# Reshaping a minibinder for an antibiotic biosynthesis monooxygenase

Our target is an antibiotic biosynthesis monooxygenase from Actinomycetes.

Target sequence: MPHVVIATWKAKPGRAGRIRKILETVAPLNRAEEKMLQFEAHVSTEDPDTFVLYEKYTDASGYDDHRETETFKSYVLGEALPELAERSVARFEVIG

Starting binder: HLTKEEKEKRLEKQKKEILKEMDEANKILEKRKNEKAVYLLKRFKEAFEENYEGLYQDDVEDVAIFIKYLLK

Predicted starting complex, target first:
Amino acid sequence: MPHVVIATWKAKPGRAGRIRKILETVAPLNRAEEKMLQFEAHVSTEDPDTFVLYEKYTDASGYDDHRETETFKSYVLGEALPELAERSVARFEVIG
Amino acid sequence: HLTKEEKEKRLEKQKKEILKEMDEANKILEKRKNEKAVYLLKRFKEAFEENYEGLYQDDVEDVAIFIKYLLK
């Protein structure tokens, strides 16, 4: 059963450009993960500090694997998270 | 089944435990003279202290993951 994770990131004032560059860097790395079926990062057209990440995995263990990658640890935890005012992660099943 | 006040107390206790864990890791990294890891942990800790919403649900696991990464 495909598993979807939707992350919402709100950049600190003045930091959205850095977040965009980080997401541009990690997107191809995330897509190369064995269990990653789809990865897209979006910036809101209504709020340039708000980003939404769509992550589709083969199953729920895919997100667990993702969190153990060097990409997640270095770029998401080490570089992106200090630039964010808010971060949320929600998990979904595909229903159609 | 926890009340709202009980949930808030539990979260505050977890926050204190997480901050203590980061301080202990910092001492280890300082003894190792790993200046890059000390800097990265400092920025991570500041982000954790500044951003309460959205970070707490998954953040306990993320803190553990990041500390382990820095201490390797």

Every structure and every effect on binding that we discuss is computed by a model rather than measured.

## I65W

We begin in the binder's third helix, where I65 rests against the target's R67, K73 and L77, and we put in tryptophan. This candidate scores far below the starting design, our incumbent. The model cannot place it reliably, so we have no new contacts to read. Probably the indole ring is too bulky for the space isoleucine fills.

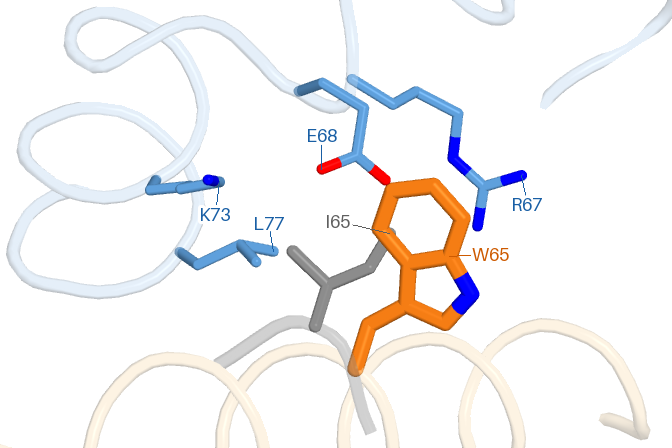
I65W is laid onto the earlier pose, with the old side chain gray, the new one orange, and target R67, E68, K73 and L77 blue. The close-ups each come from a single predicted structure, whose polar contacts are dashed; a bond that most other predictions lack is treated as absent in the text.

## Y69R+K72L

A turn further along, the binder's Y69 lies against target K73 and S74, while its terminal K72 forms a salt bridge with target E70. Changing them to arginine and leucine is predicted to weaken binding greatly, and no dependable pose emerges. Positive charge beside target K73 may hurt, as may the loss of the ring or the bridge.

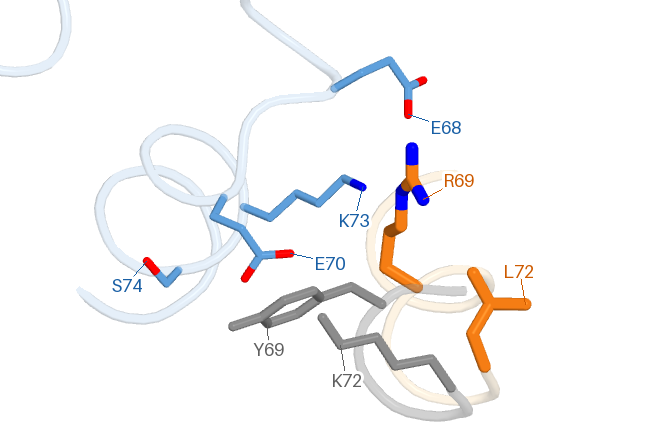
Y69R+K72L is overlaid on the earlier pose near target E70, K73 and S74.

## R43K+F44R

Now to the binder's second helix. R43 leans on target P82 and pairs with E83, close to the like-charged R15, while its neighbor F44 meets target L77. With lysine and arginine in their places, the candidate scores far below the incumbent, and its placement is uncertain. Charge against a leucine looks costly, but we cannot separate the substitutions.

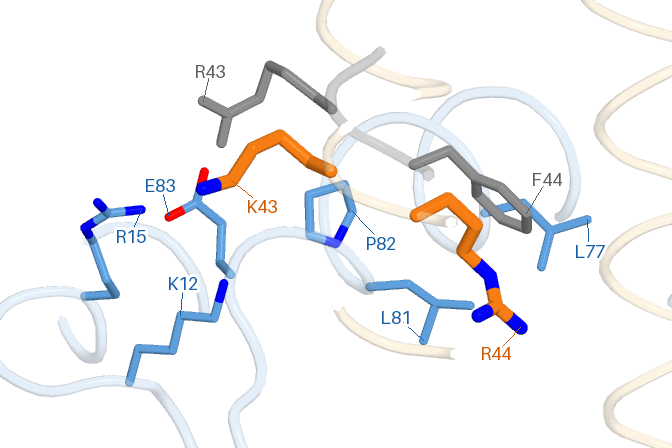
R43K+F44R appears with target R15, L77, P82 and E83.

## F66N

In the third helix, binder F66 covers target L77 and G78. What happens with asparagine? Binding is predicted to weaken, and we get no trustworthy pose. A small polar amide is presumably a poor replacement for a phenyl ring on this nonpolar stretch of target helix.

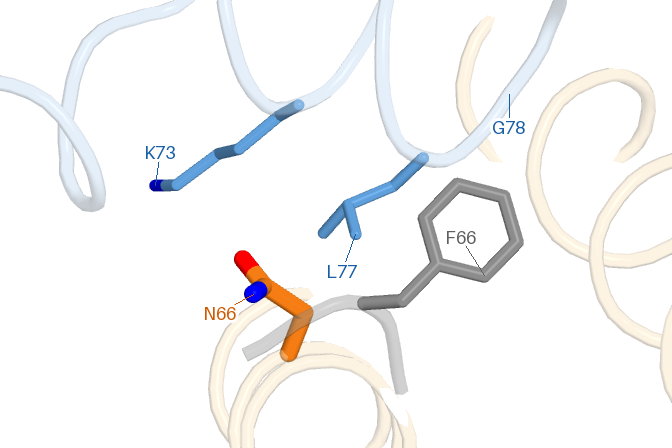
F66N is shown beside target K73, L77 and G78.

## I65P+Y69A

Here proline replaces binder I65, which touches target R67, K73 and L77, and alanine replaces binder Y69, which touches target K73 and S74. The pair scores far below the incumbent, with no settled binding mode. Proline tends to disrupt helices, and alanine gives up a broad packing surface, so either could be responsible.

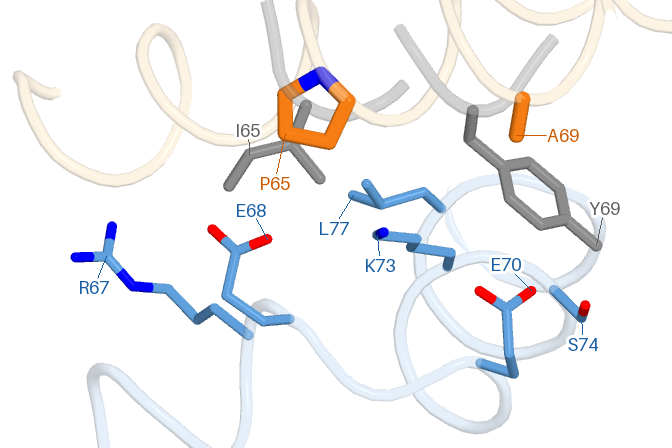
I65P+Y69A is drawn with target R67, K73, S74 and L77.

## R43W

Take binder R43 alone, the partner of target P82 and E83, and make it tryptophan. This is predicted to weaken binding sharply, leaving the complex poorly defined. Aromatic rings can stack on proline, but that apparently cannot offset the added bulk or the missing salt bridge.

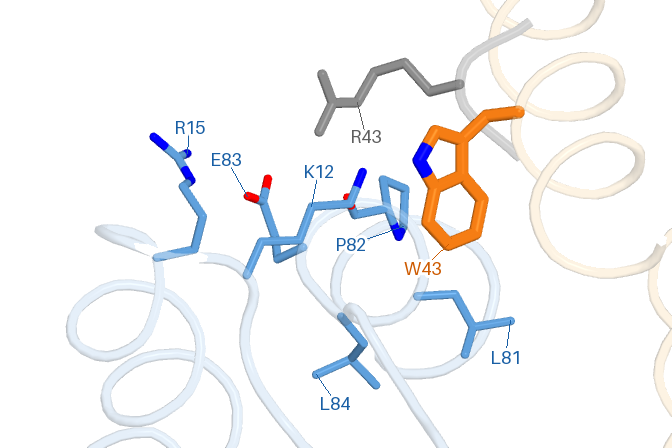
R43W sits among target R15, L81, P82 and E83.

## Y69R+K72H

Arginine again replaces binder Y69, next to target K73 and S74, and this time histidine replaces binder K72, the partner of target E70. The candidate scores far below the incumbent and cannot be positioned with confidence. Both Y69R candidates also remove the terminal lysine, so we cannot blame the arginine alone.

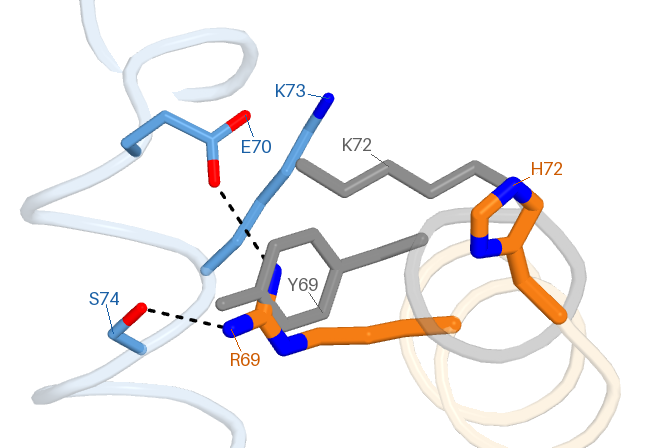
Y69R+K72H appears alongside target E70, K73 and S74.

## R43E+F44I

Next, glutamate reverses the charge of binder R43, beside target P82 and E83, and isoleucine replaces binder F44 on target L77. Together they are predicted to weaken binding severely. Without a reliable pose we can only infer why: glutamate may repel target E83, and isoleucine may lack the ring's reach.

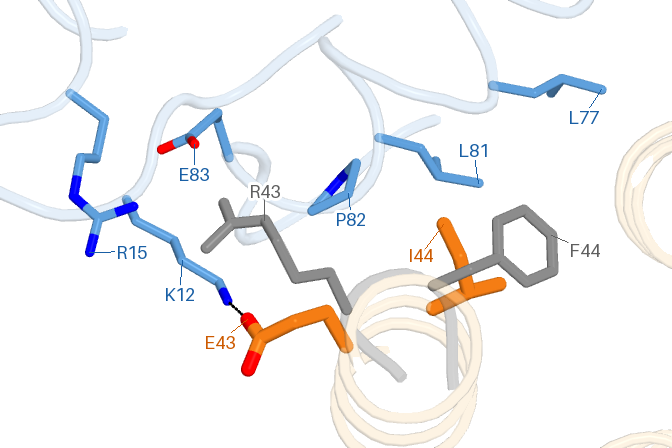
R43E+F44I is shown with target R15, L77, P82 and E83.

## D58F

At the start of the third helix, binder D58 makes a backbone hydrogen bond to target R67 and a salt bridge to R91. Phenylalanine here scores level with the incumbent and is not kept. The ring settles on target L81, and binder D59 picks up a salt bridge with target R67. The new contacts seem to balance the lost ones.

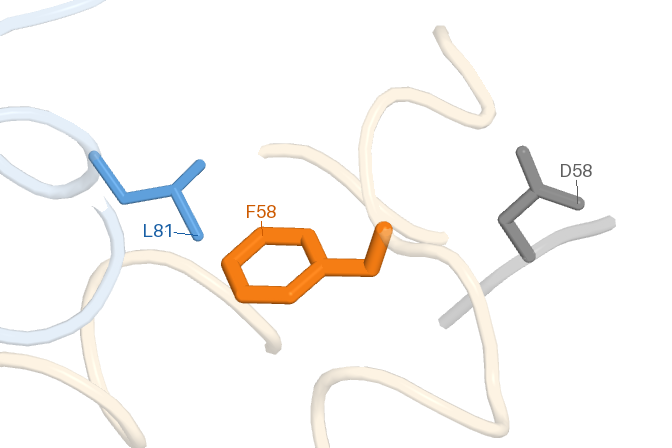
D58F is shown near target L81, with the old binder laid onto the new pose.

## R43E

Now we reverse the charge of binder R43 by itself, where it contacts target P82 and E83. The candidate scores below the incumbent, and its pose is unresolved. Losing the pairing with E83 plausibly outweighs any attraction to target R15. The drop is smaller than with R43E+F44I, which suggests that F44I carries its own cost there.

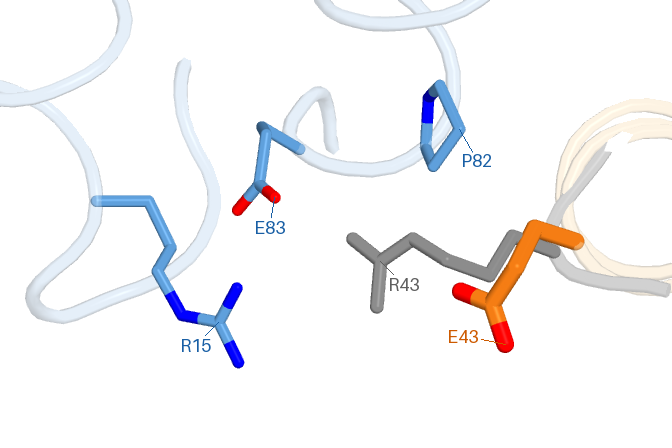
R43E is drawn beside target R15, P82 and E83.

## N51R

In the second helix, binder N51 rests on target A85 and hydrogen-bonds to its backbone. Arginine at this position is predicted to strengthen binding greatly, and the candidate becomes our incumbent. Yet R51 only grazes target L81, L84, A85 and E86, and the hydrogen bond is gone. Its long, positive side chain may suit the acidic E86, but such light contacts do not explain so large a gain.

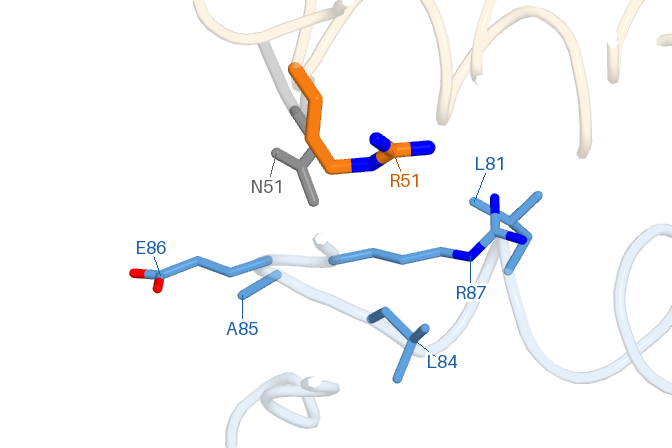
N51R appears with target L81, L84, A85, E86 and R87.

## R43L+I65E

With N51R in place, leucine replaces binder R43, by target P82 and E83, and glutamate replaces binder I65, by target R67, K73 and L77. The result scores far below the new incumbent, with no credible pose. Leucine cannot form the salt bridge, and glutamate, despite its basic neighbors, may fit badly where isoleucine offers hydrocarbon packing.

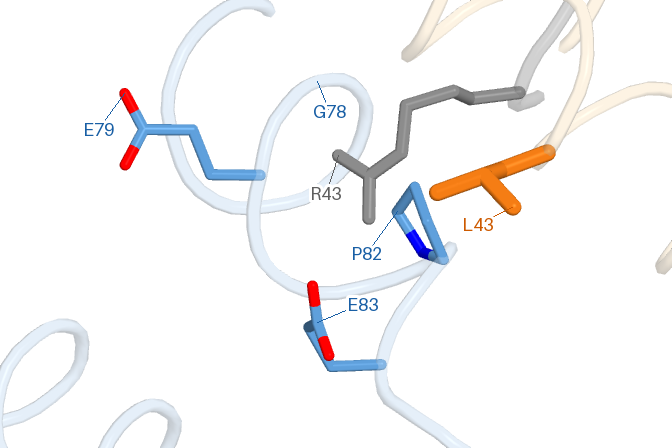
R43L is shown near target G78, E79, P82 and E83.

## E30V+A47S

Binder E30, in the first helix, has no lasting target contact, and A47, in the second, just brushes target L81 and P82. With valine and serine there, the candidate scores above the incumbent, so both carry forward.

Binder S47 now hydrogen-bonds to the backbone of target L81, while binder V30 stays out of contact. Elsewhere, binder R51 packs against target L81, and binder Y56 hydrogen-bonds to the backbone of target V89. A small hydroxyl reaching the target's main chain is the likelier explanation, though neither substitution is tested alone.

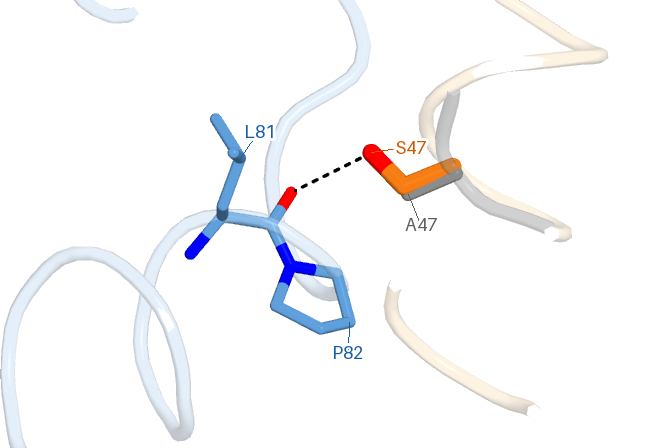
A47S is drawn next to target L81 and P82.

## Y56G+V63A

That same binder Y56, the loop residue bonded to target V89, now becomes glycine. Binder V63, in the third helix with no stable target contact, becomes alanine. The pair is predicted to strengthen binding and joins the incumbent.

Neither new residue holds on to the target. Binder D58 gains a salt bridge with target R67, while binder I65 loses its packing against target L77. Perhaps a more flexible loop or a smaller side chain lets the third helix resettle, but we cannot divide the credit.

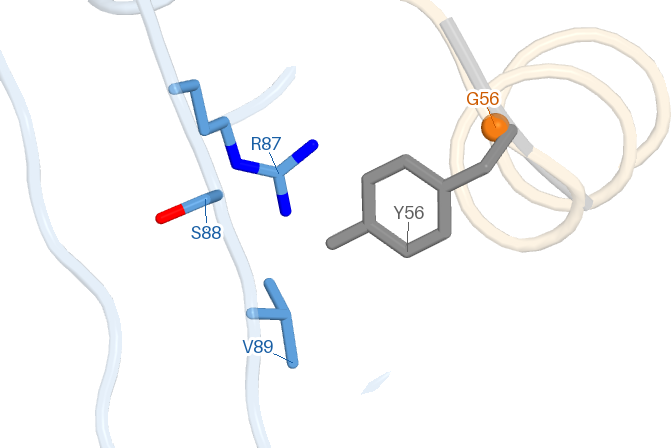
Y56G appears beside target R87, S88 and V89.

## L40M

Binder L40, in the second helix, makes only glancing contact with target G78. Methionine leaves predicted binding essentially unchanged, so leucine stays. The new side chain skims G78 just as lightly, which fits a position at the rim of the interface.

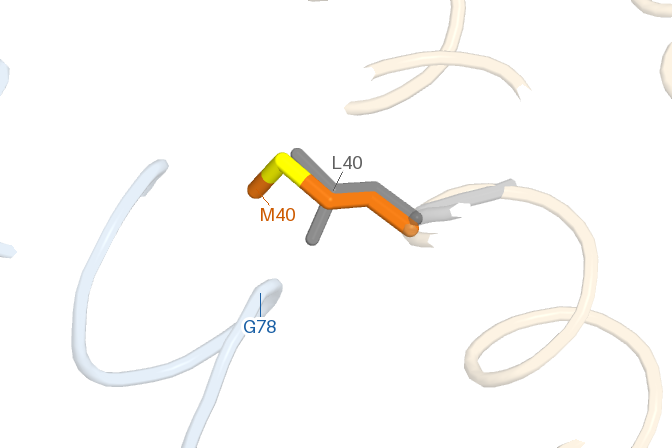
L40M is shown with target G78.

## V38K+F44Y

In the same helix, lysine replaces binder V38, which has no regular target partner, and tyrosine replaces binder F44, now lying on target L77 and L81. This candidate scores about even with the incumbent, which we retain. Binder Y44 keeps both leucine contacts and K38 adds none, suggesting that the ring matters more than its hydroxyl.

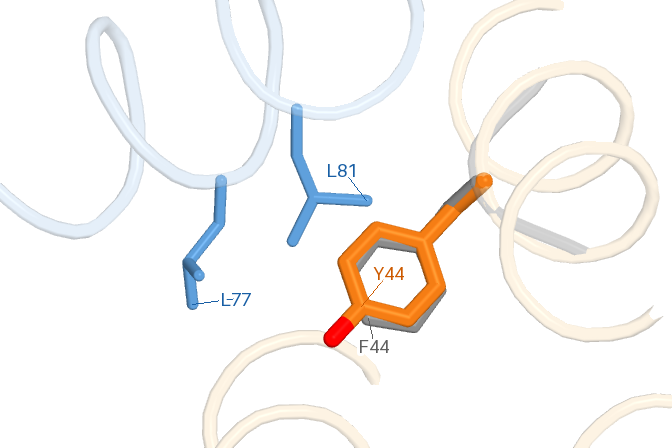
F44Y from this pair is drawn against target L77 and L81.

## K7E+F44Y

Here F44Y, at the ring covering target L77 and L81, comes with a charge reversal at binder K7, off the interface in the first helix. Predicted binding holds steady, and neither substitution is adopted. The tyrosine packs as before, and the glutamate finds no target partner, which probably explains the indifference to its charge.

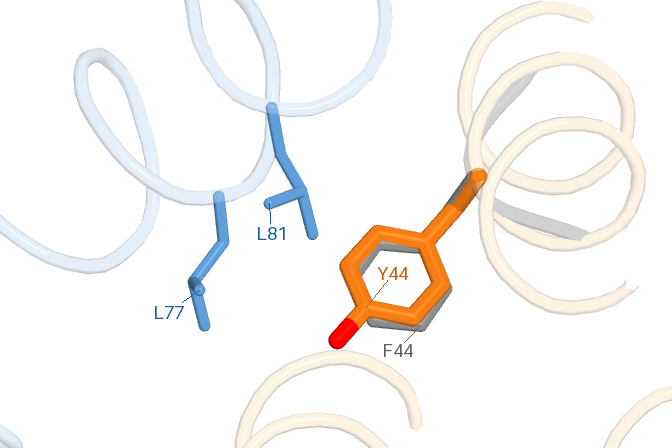
Target L77 and L81 are shown beside F44Y.

## K7R+E17Q

Binder K7 and E17 both belong to the first helix, and neither engages the target consistently. With arginine and glutamine, the candidate scores much like the incumbent, which stays. The new residues make no lasting contacts either, so the target likely sees the same surface.

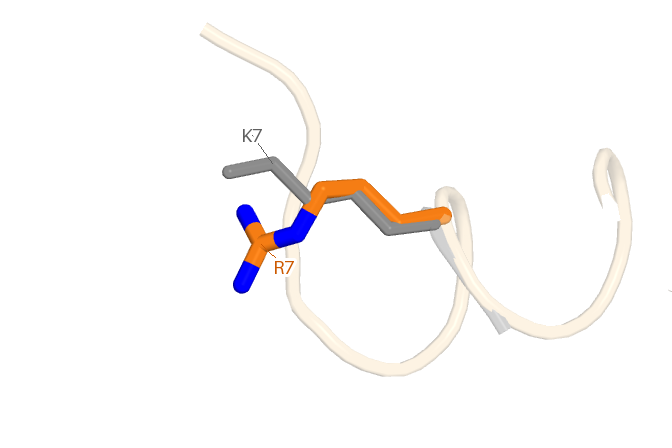
K7R is shown with no target residue close enough to draw.

## M22I+F44Y

Isoleucine replaces binder M22, another first-helix residue without a persistent target contact, while tyrosine replaces binder F44 over target L77 and L81. Binding is predicted neither to strengthen nor to weaken appreciably, and the incumbent stands. Binder I22 remains off the interface and Y44 meets both leucines, so the two rings again look interchangeable.

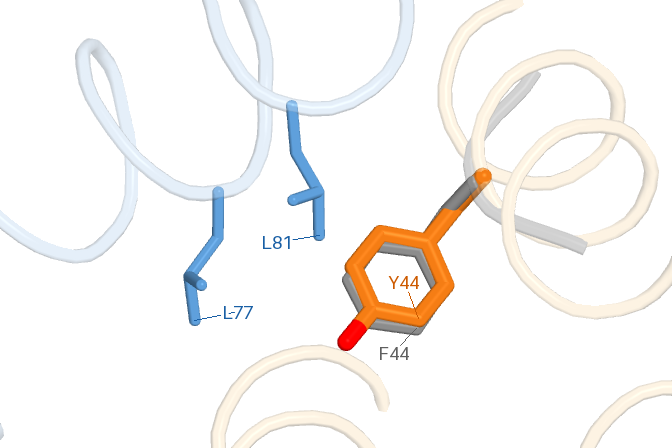
F44Y, here paired with M22I, appears with target L77 and L81.

## E30V+A47S+N51R+Y56G+V63A

These are the substitutions in our best design, which scores far above the start and has a confidently predicted interface.

Final binder: HLTKEEKEKRLEKQKKEILKEMDEANKILVKRKNEKAVYLLKRFKESFEERYEGLGQDDVEDAAIFIKYLLK

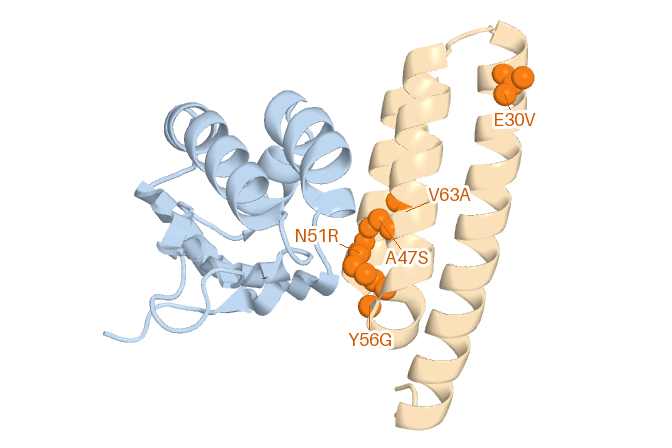
The whole complex shows the target in pale blue, the binder in pale orange, and side chains that differ from the start as orange spheres.

So what does this target want? The predictions favor a nonpolar center supplied by the binder's second and third helices: phenylalanine or tyrosine at 44 over target L77 and L81, phenylalanine at 66 over target L77 and G78, and isoleucine at 65 against target R67 and K73. Binder Y69 extends that surface across target K73 and S74 and hydrogen-bonds to E70.

Around the center, they favor complementary charges. Binder R43 pairs with target E83, and binder E50 with target K12. The binder's D58, E61 and D62 meet the target's R67, R87 and R91, although of these acids only D58 is varied, and it tolerates phenylalanine.

Arginine at binder position 51 gives the clearest predicted gain. Serine at 47, bonded to the target backbone, and small residues at 56 and 63 are also favored, on the evidence of paired substitutions.

The predictions argue against tryptophan or glutamate at binder position 43, tryptophan at 65 and asparagine at 66. More tentatively, because these come only in pairs, they disfavor proline or glutamate at 65 and the loss of the aromatic ring at 44 or 69.